Side-chain recognition between a nanobody and an integration host factor-like protein

The target is an integration host factor-like helix-two turn-helix domain-containing protein from Actinomycetota, possibly a single domain of it: MATSPAGINTREVAISAVLELRVAMNKVLEQIASGDRSLSTVMQTSDELPLTQLYVVKALESFSHIGKIRARQVLDELKISHKQKVGALTQKQRQLIIEALK

The starting binder is a nanobody (VHH): QVQLQESGGGLVQAGGSLRLSCTTSGFTSGILAVSWFRQAPGEEREFVGAILAFVGITYYADSVKGRFTISRDNAKNTFYLQMNSLKTEDTAVYYCAAAVLNPDDDDLGDYNEYWGQGTQVTVSS

Co-folded model of the target and the binder:
């Protein structure tokens, strides 16, 4: 395990936290793909770090009823960068995405 | 861009308890982890424990096992170090430190480190 407690400094703790965050982000994508999270829930959640750190294109394409092509088309039409993070979306952008893809 | 302030230090008798607080402000949604360290005069700074901010996993040094507990409040801006069964060897200045995501970095590999100023804990026998 990369997270040894012996001789720990702040950098080692931060590395452990990033590894756990990446695992949690993948779990969020799996929950989206399985239908456990709705589009409106994803767009309206504001303080769940594994969700807010996802690229918006990755979150949208993971919905089974949307997919890669439609996700990218809608983001282009709304002039939202594919690499914008979910947490950085404005309330207006969130509402426009919900309306376009519901 | 995160500020940390420790509080709750003081004088306590051996066997007693004390709770330290680390109050955070600024870009607190980017905090990845908070760690506690301590330093006694003439000694190197020693890791005490840490909490991973979003999953809540905790780590502790062997010297404090079973006696110290790290937690976070409901508002998520304050981290606590609960110290029980205190010993004279626990006398030190206690620091909290945060690893915070760099908001300008898209790859999650970059973070900034912020430290509080420290709070003195003195355990008398």

The site is largely helical. Target residues T10 to M25 present nonpolar side chains (V13, A14, A17, V18, L21) among polar and charged ones (S16, E20, R22), while a second stretch contributes L49, P50 and Q53. Numbering is sequential along each chain and follows no antibody scheme.

All structures and outcomes here come from computed predictions, not from measurement. Each variant is compared with the parent sequence, meaning the best design up to that point.

1. A50M and Y111D change a CDR2 alanine resting on target V13 and a CDR3 tyrosine lying against target R11 and A14. The variant is predicted to bind far worse. It cannot be placed reliably on the target, so crowding by methionine and loss of the aromatic surface are only possible explanations.

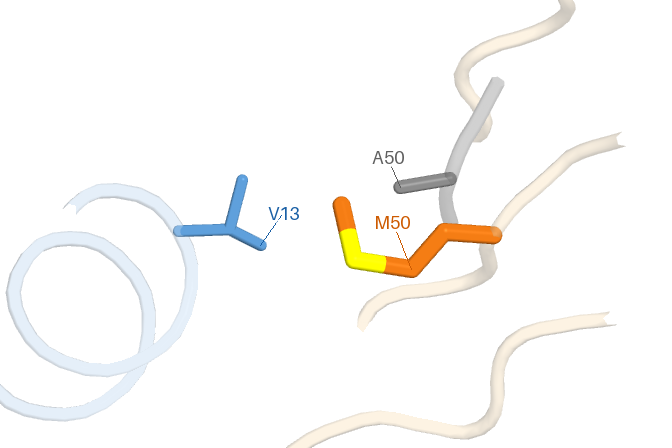
A50M beside target V13, with the old side chain gray, the new one orange and the target's residues blue. These views use one predicted model apiece and draw its polar contacts as dashes; some don't hold up in repeat predictions, and the text doesn't count them.

2. S35R replaces a CDR1 serine that grazes target V13, and L108Q replaces a CDR3 leucine set against target L21, R22 and M25. Predicted binding is far worse, and no dependable arrangement of the complex emerges. Either a bulky charge near valine or an amide in place of leucine could disrupt nonpolar packing.

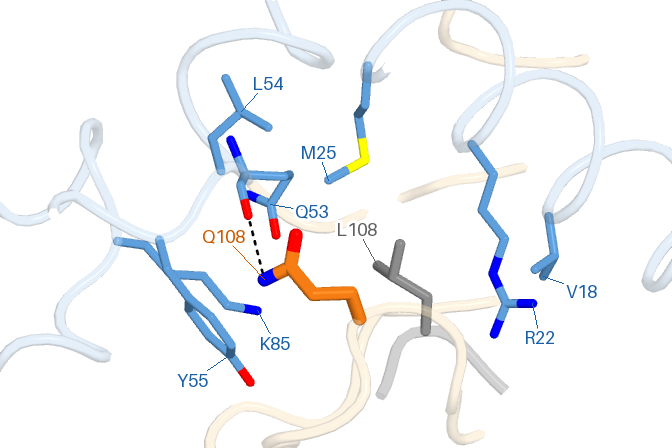
L108Q among target residues including V18, R22, M25 and Q53.

3. G109D alters a CDR3 glycine in faint contact with target R22. The prediction is essentially unchanged, and the parent sequence stays. Aspartate finds no lasting partner on the target, despite the nearby positive charge.

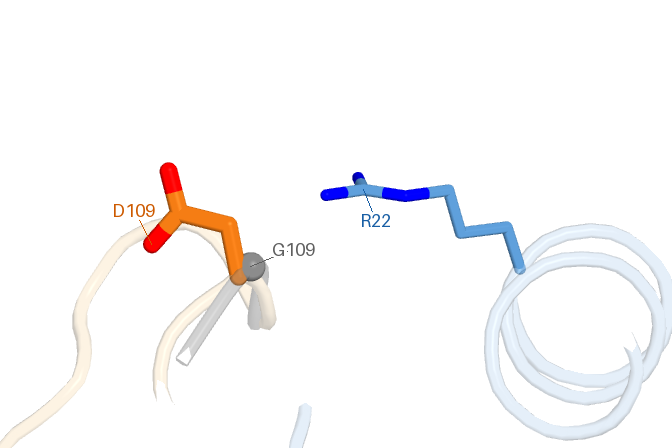
G109D near target R22.

4. S29D in CDR1 and I57Y in CDR2 change residues that only brush target L49 and E20, respectively. This variant is predicted to bind about as well as the parent sequence and is not kept. D29 remains marginal, while Y57 settles against target E20 without evident net benefit.

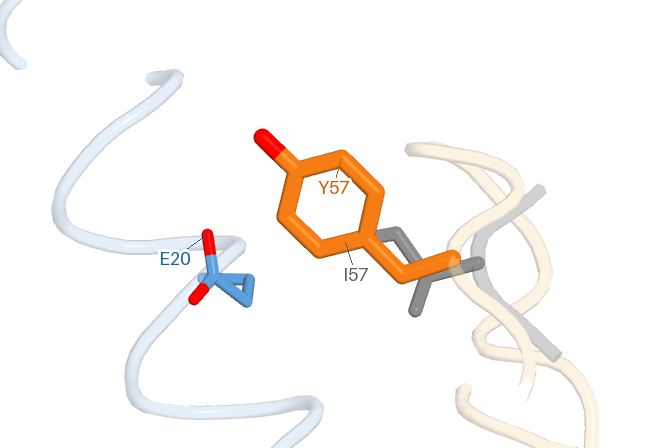
I57Y beside target E20.

5. D105S removes a CDR3 carboxylate from a residue just within reach of target K85. The variant is predicted to bind better and becomes the parent sequence. Serine is equally peripheral, and binder D106 loses its backbone hydrogen bond to target Y55, so the contacts do not explain the gain. Reduced repulsion within the acidic binder loop is one possibility.

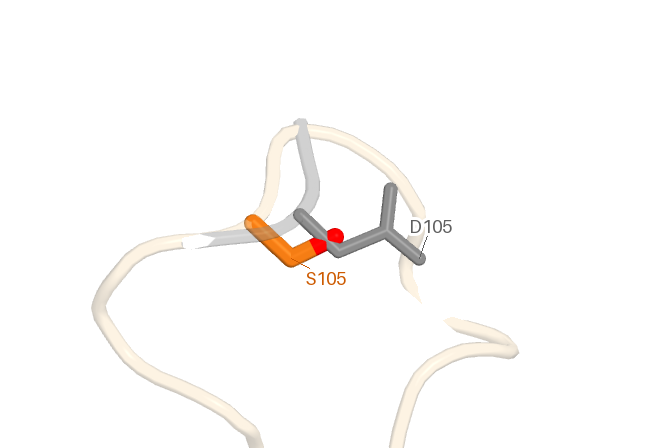
D105S, with no target residue close enough to be drawn.

6. F54H, L101W and G109A come together. In CDR2, F54 lies against target L21, L49 and P50; in CDR3, L101 meets target L49 and Q53, and G109 grazes target V18. The combination is predicted to bind worse. H54 and A109 keep the same neighbours, but W101 loses target L49 and framework F47 leaves target V13. A more polar ring at 54 or excess bulk at 101 may be responsible.

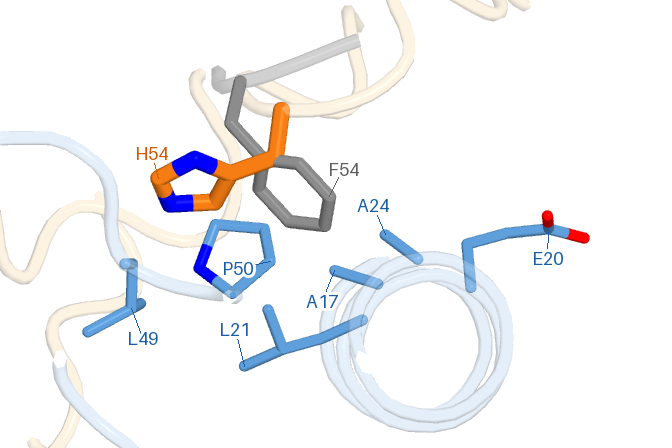
F54H among target residues including L21, L49 and P50.

7. D107E lengthens a CDR3 acid that has no persistent target contact in the current parent sequence. Predicted binding holds level, and the substitution is not retained. Glutamate is likewise unengaged, consistent with a tolerated exchange of like charges.

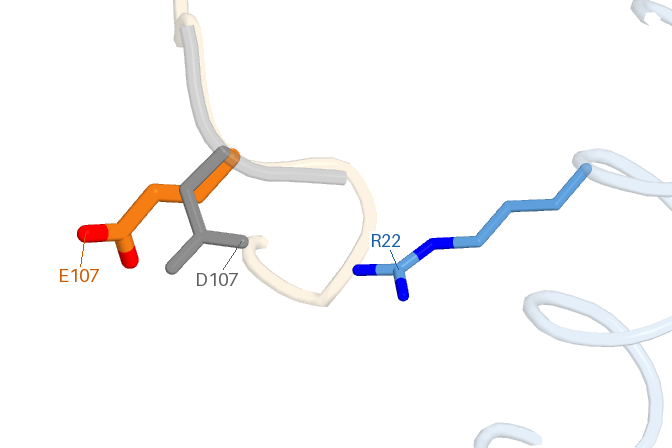
D107E near target R22.

8. S29T, A50G and V55Y alter a serine brushing target L49 and two CDR2 residues resting on target V13 and E20, respectively. The variant is predicted to bind worse. T29 skims target D47 and L49, binder Y55 adds a backbone hydrogen bond to target E20, and binder L108 gains target V18. However, G50 releases target V13, while target T10 loses its hydrogen bond from binder E113 and its packing with binder W115. These losses may outweigh the additions.

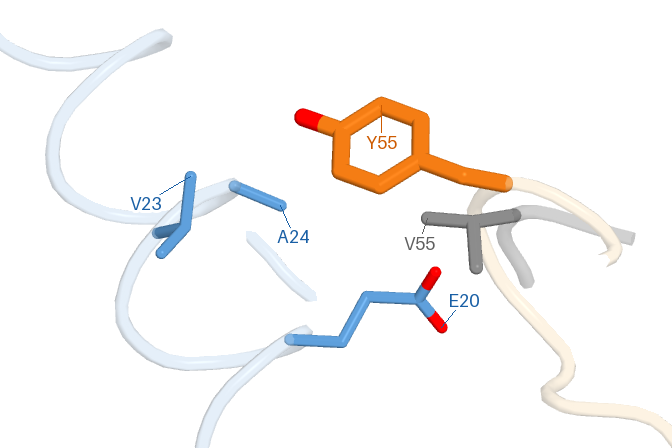
V55Y with target E20, V23 and A24.

9. A33L enlarges a CDR1 alanine that scarcely reaches target V13 and A17, while G109D changes the glycine grazing target V18. The pair is predicted to bind better, and both substitutions are carried forward. L33 fits against target V13 and A14, and binder L32 gains target A17 and L21, although binder E113 loses its hold on target T10. D109 stays peripheral. Fuller nonpolar packing is a plausible cause, since G109D alone is neutral in an earlier background, but A33L is not tested alone.

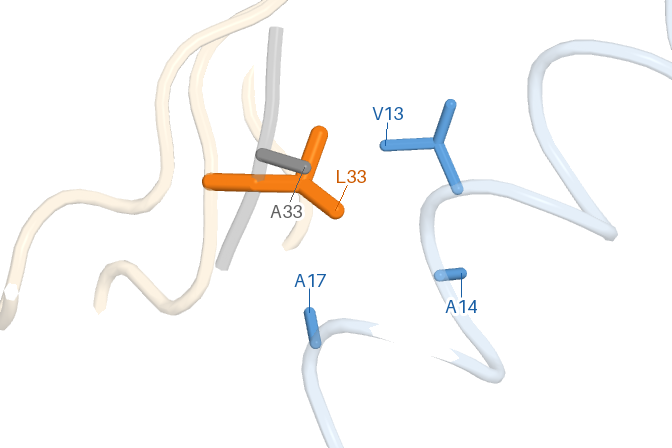
A33L with target V13, A14 and A17.

10. Y59M replaces a CDR2 tyrosine that covers target V13 and hydrogen-bonds to target S16. With methionine, the nanobody is predicted to bind worse. Only glancing contact with either residue remains, suggesting that a flexible thioether cannot stand in for the ring and its hydroxyl.

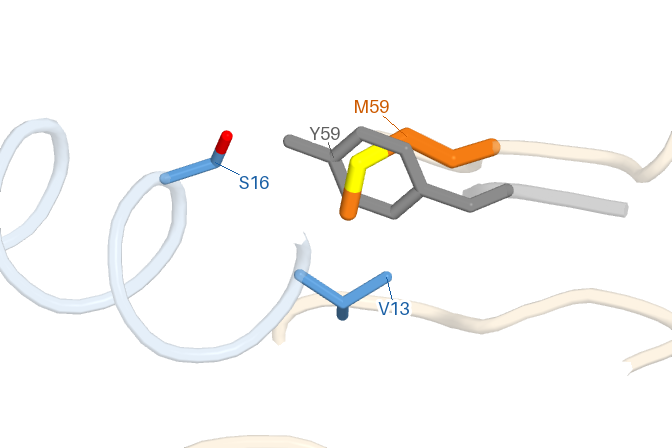
Y59M beside target V13 and S16.

11. G30I puts a branched side chain on a CDR1 glycine lightly touching target L49. Predicted binding worsens. Isoleucine makes the same faint contact, so the cause is unclear; the loop may need the backbone freedom of glycine.

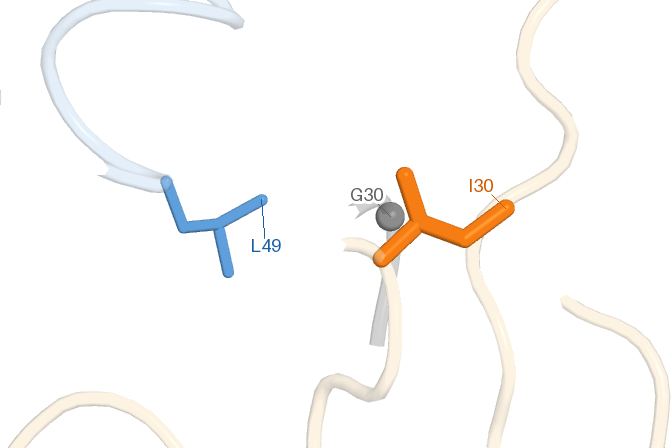
G30I near target L49.

12. A53G and G56P change CDR2 residues with no regular target partner, and E113S shortens a CDR3 glutamate that now only skims target T10. This variant is predicted to bind better and becomes the parent sequence. None of the new residues steadily engages the target, but the binder shifts: its S29 meets target D47, its Y59 lies against target S16, and its F47 trades target N9 for T10. Altered loop shape may improve the seating, though no single substitution can be credited.

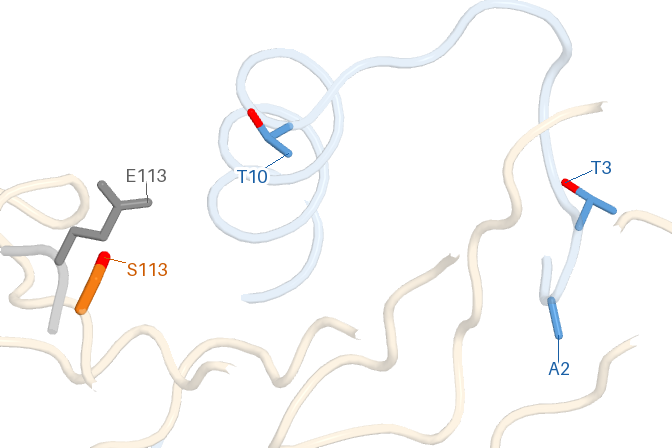
E113S with target A2, T3 and T10.

13. S29R, I57V and Y59G replace residues lying, in turn, against target D47, target E20, and target V13 and S16. The nanobody is predicted to bind worse. It moves on the target, and R29 hydrogen-bonds to the backbone of target G87, but V57 and G59 disengage and binder F47 loses target T10. The new bond probably cannot repay the lost packing.

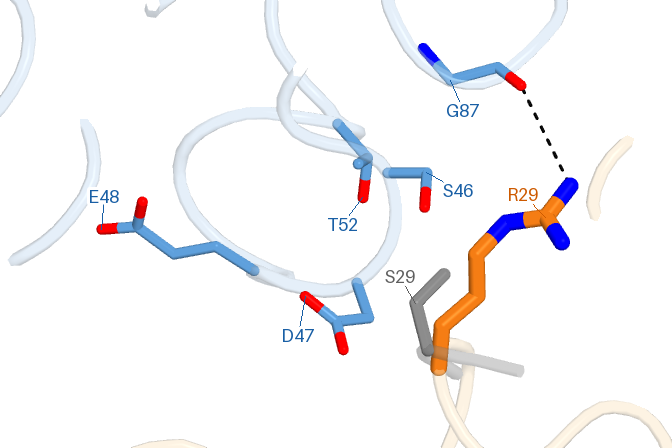
S29R among target residues including S46, D47 and G87.

14. Y59L changes the tyrosine on target V13 and S16, and D106A changes a CDR3 aspartate at the fringe of target Y55 and K85. Together they are predicted to bind worse. A106 keeps those faint contacts, while L59 holds target V13 but loses S16. As with methionine, nonpolar bulk alone seems insufficient at 59, although D106A may contribute.

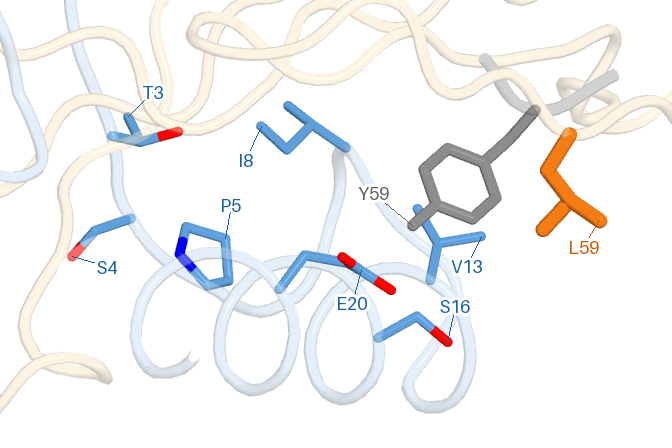
Y59L among target residues including I8, V13 and S16.

15. L33A and L52G trim the CDR1 leucine on target V13 and a CDR2 leucine on target A17 and E20. The variant is predicted to bind far worse. No trustworthy placement is found, plausibly because removing both side chains leaves too little surface to grip the helix.

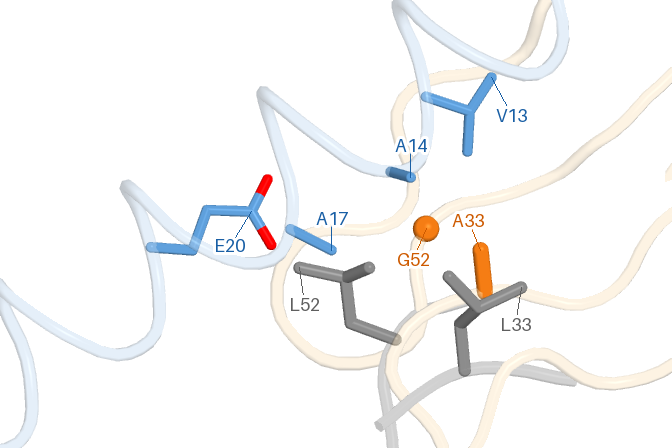
L33A and L52G with target V13, A14, A17 and E20.

16. S29P, L52I and D109G alter the serine on target D47, the leucine on target A17 and E20, and the aspartate grazing target V18. Far worse binding is predicted. I52 keeps its partners, while P29 and G109 merely brush target L49 and R11, respectively. The binder shifts, and despite new contacts with target I8 and I15, its L101 loses target L49, its L108 loses target L21, and its S105 loses a backbone hydrogen bond to target K85. Changed backbone preferences may unsettle the loops.

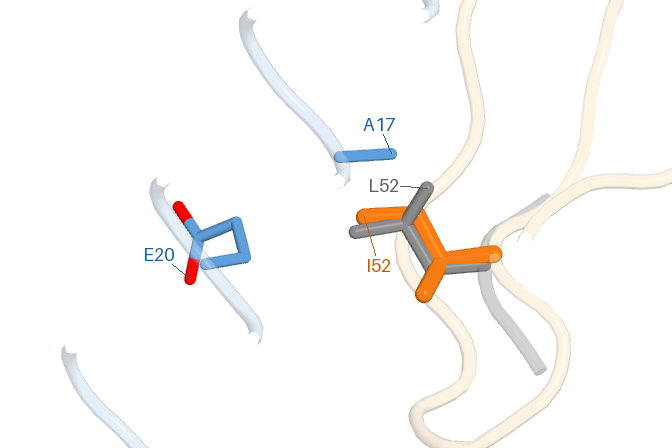
L52I beside target A17 and E20.

17. S29N exchanges the serine against target D47 for a somewhat larger polar residue. Predicted binding is about the same, so the parent sequence stands. Asparagine hydrogen-bonds to the backbone of target S46, apparently an even trade.

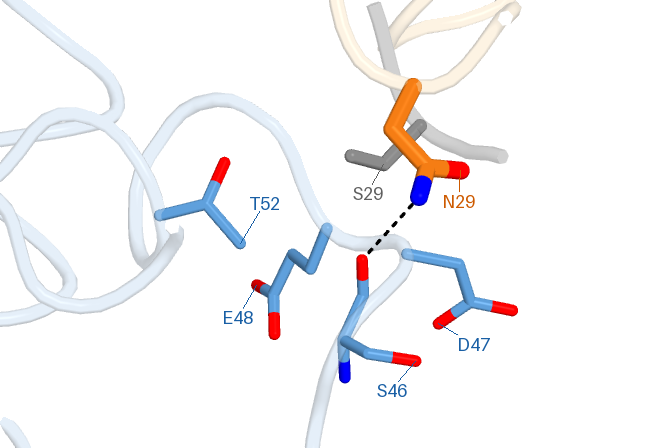
S29N with target S46, D47, E48 and T52.

18. L33A, F54H and D109T replace the leucine on target V13, the phenylalanine spanning target E20, L21, A24, L49 and P50, and the aspartate near target V18. The variant is predicted to bind worse. In a shifted complex, A33 and T109 make only light contact and H54 retains just target L49. Binder A50 and V55 gain target V13 and E20, respectively, but probably cannot offset the thinner nonpolar cover.

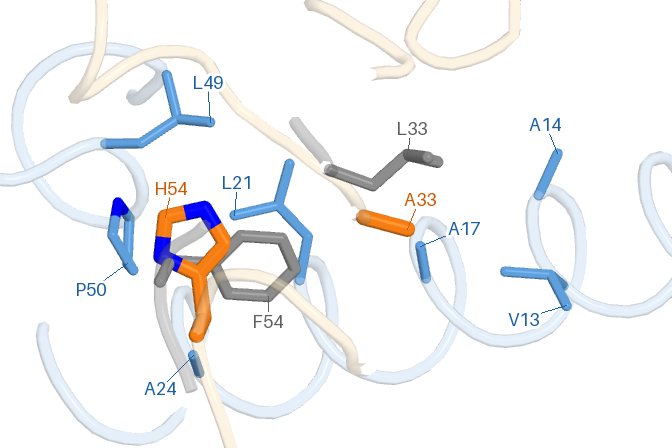
F54H and L33A among target residues including V13, A17, L21, L49 and P50.

The best design is variant 12, which carries A33L, A53G, G56P, D105S, G109D and E113S. It is predicted to bind far better than the start, with moderate confidence in the modelled interface.

Its sequence is: QVQLQESGGGLVQAGGSLRLSCTTSGFTSGILLVSWFRQAPGEEREFVGAILGFVPITYYADSVKGRFTISRDNAKNTFYLQMNSLKTEDTAVYYCAAAVLNPDSDDLDDYNSYWGQGTQVTVSS

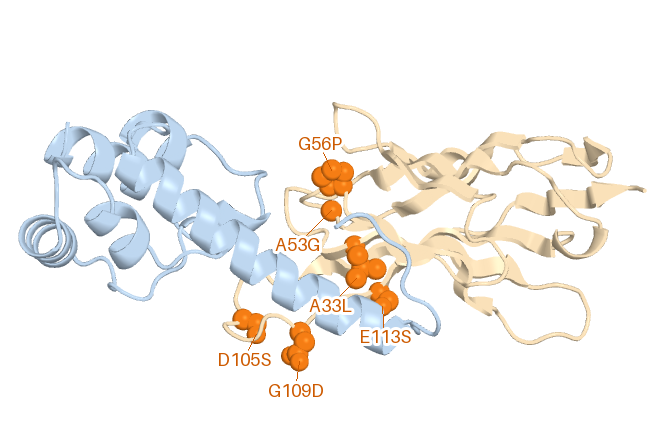
The whole final complex, with the target pale blue, the binder pale orange and the side chains that differ from the start as orange spheres.

The predictions favor broad nonpolar coverage of the target helix. Binder leucines 32, 33, 52 and 108 cover the stretch from target V13 to R22, binder F54 bridges that helix to target L49 and P50, and binder Y59 reaches both target V13 and S16. Binder F37, F47, I57, L101 and Y111 extend this hydrophobic and aromatic surface. At the binder's margins, serine or asparagine suits position 29, glycine is preferred to isoleucine at 30, serine is preferred to aspartate at 105, and either acid serves at 107.

The predictions disfavor replacing binder Y59, as well as combinations that shrink the central leucines or make positions 54, 108 or 111 more polar. Across these variants, preserving the packing along the helix appears to matter more than adding a hydrogen bond at its edge.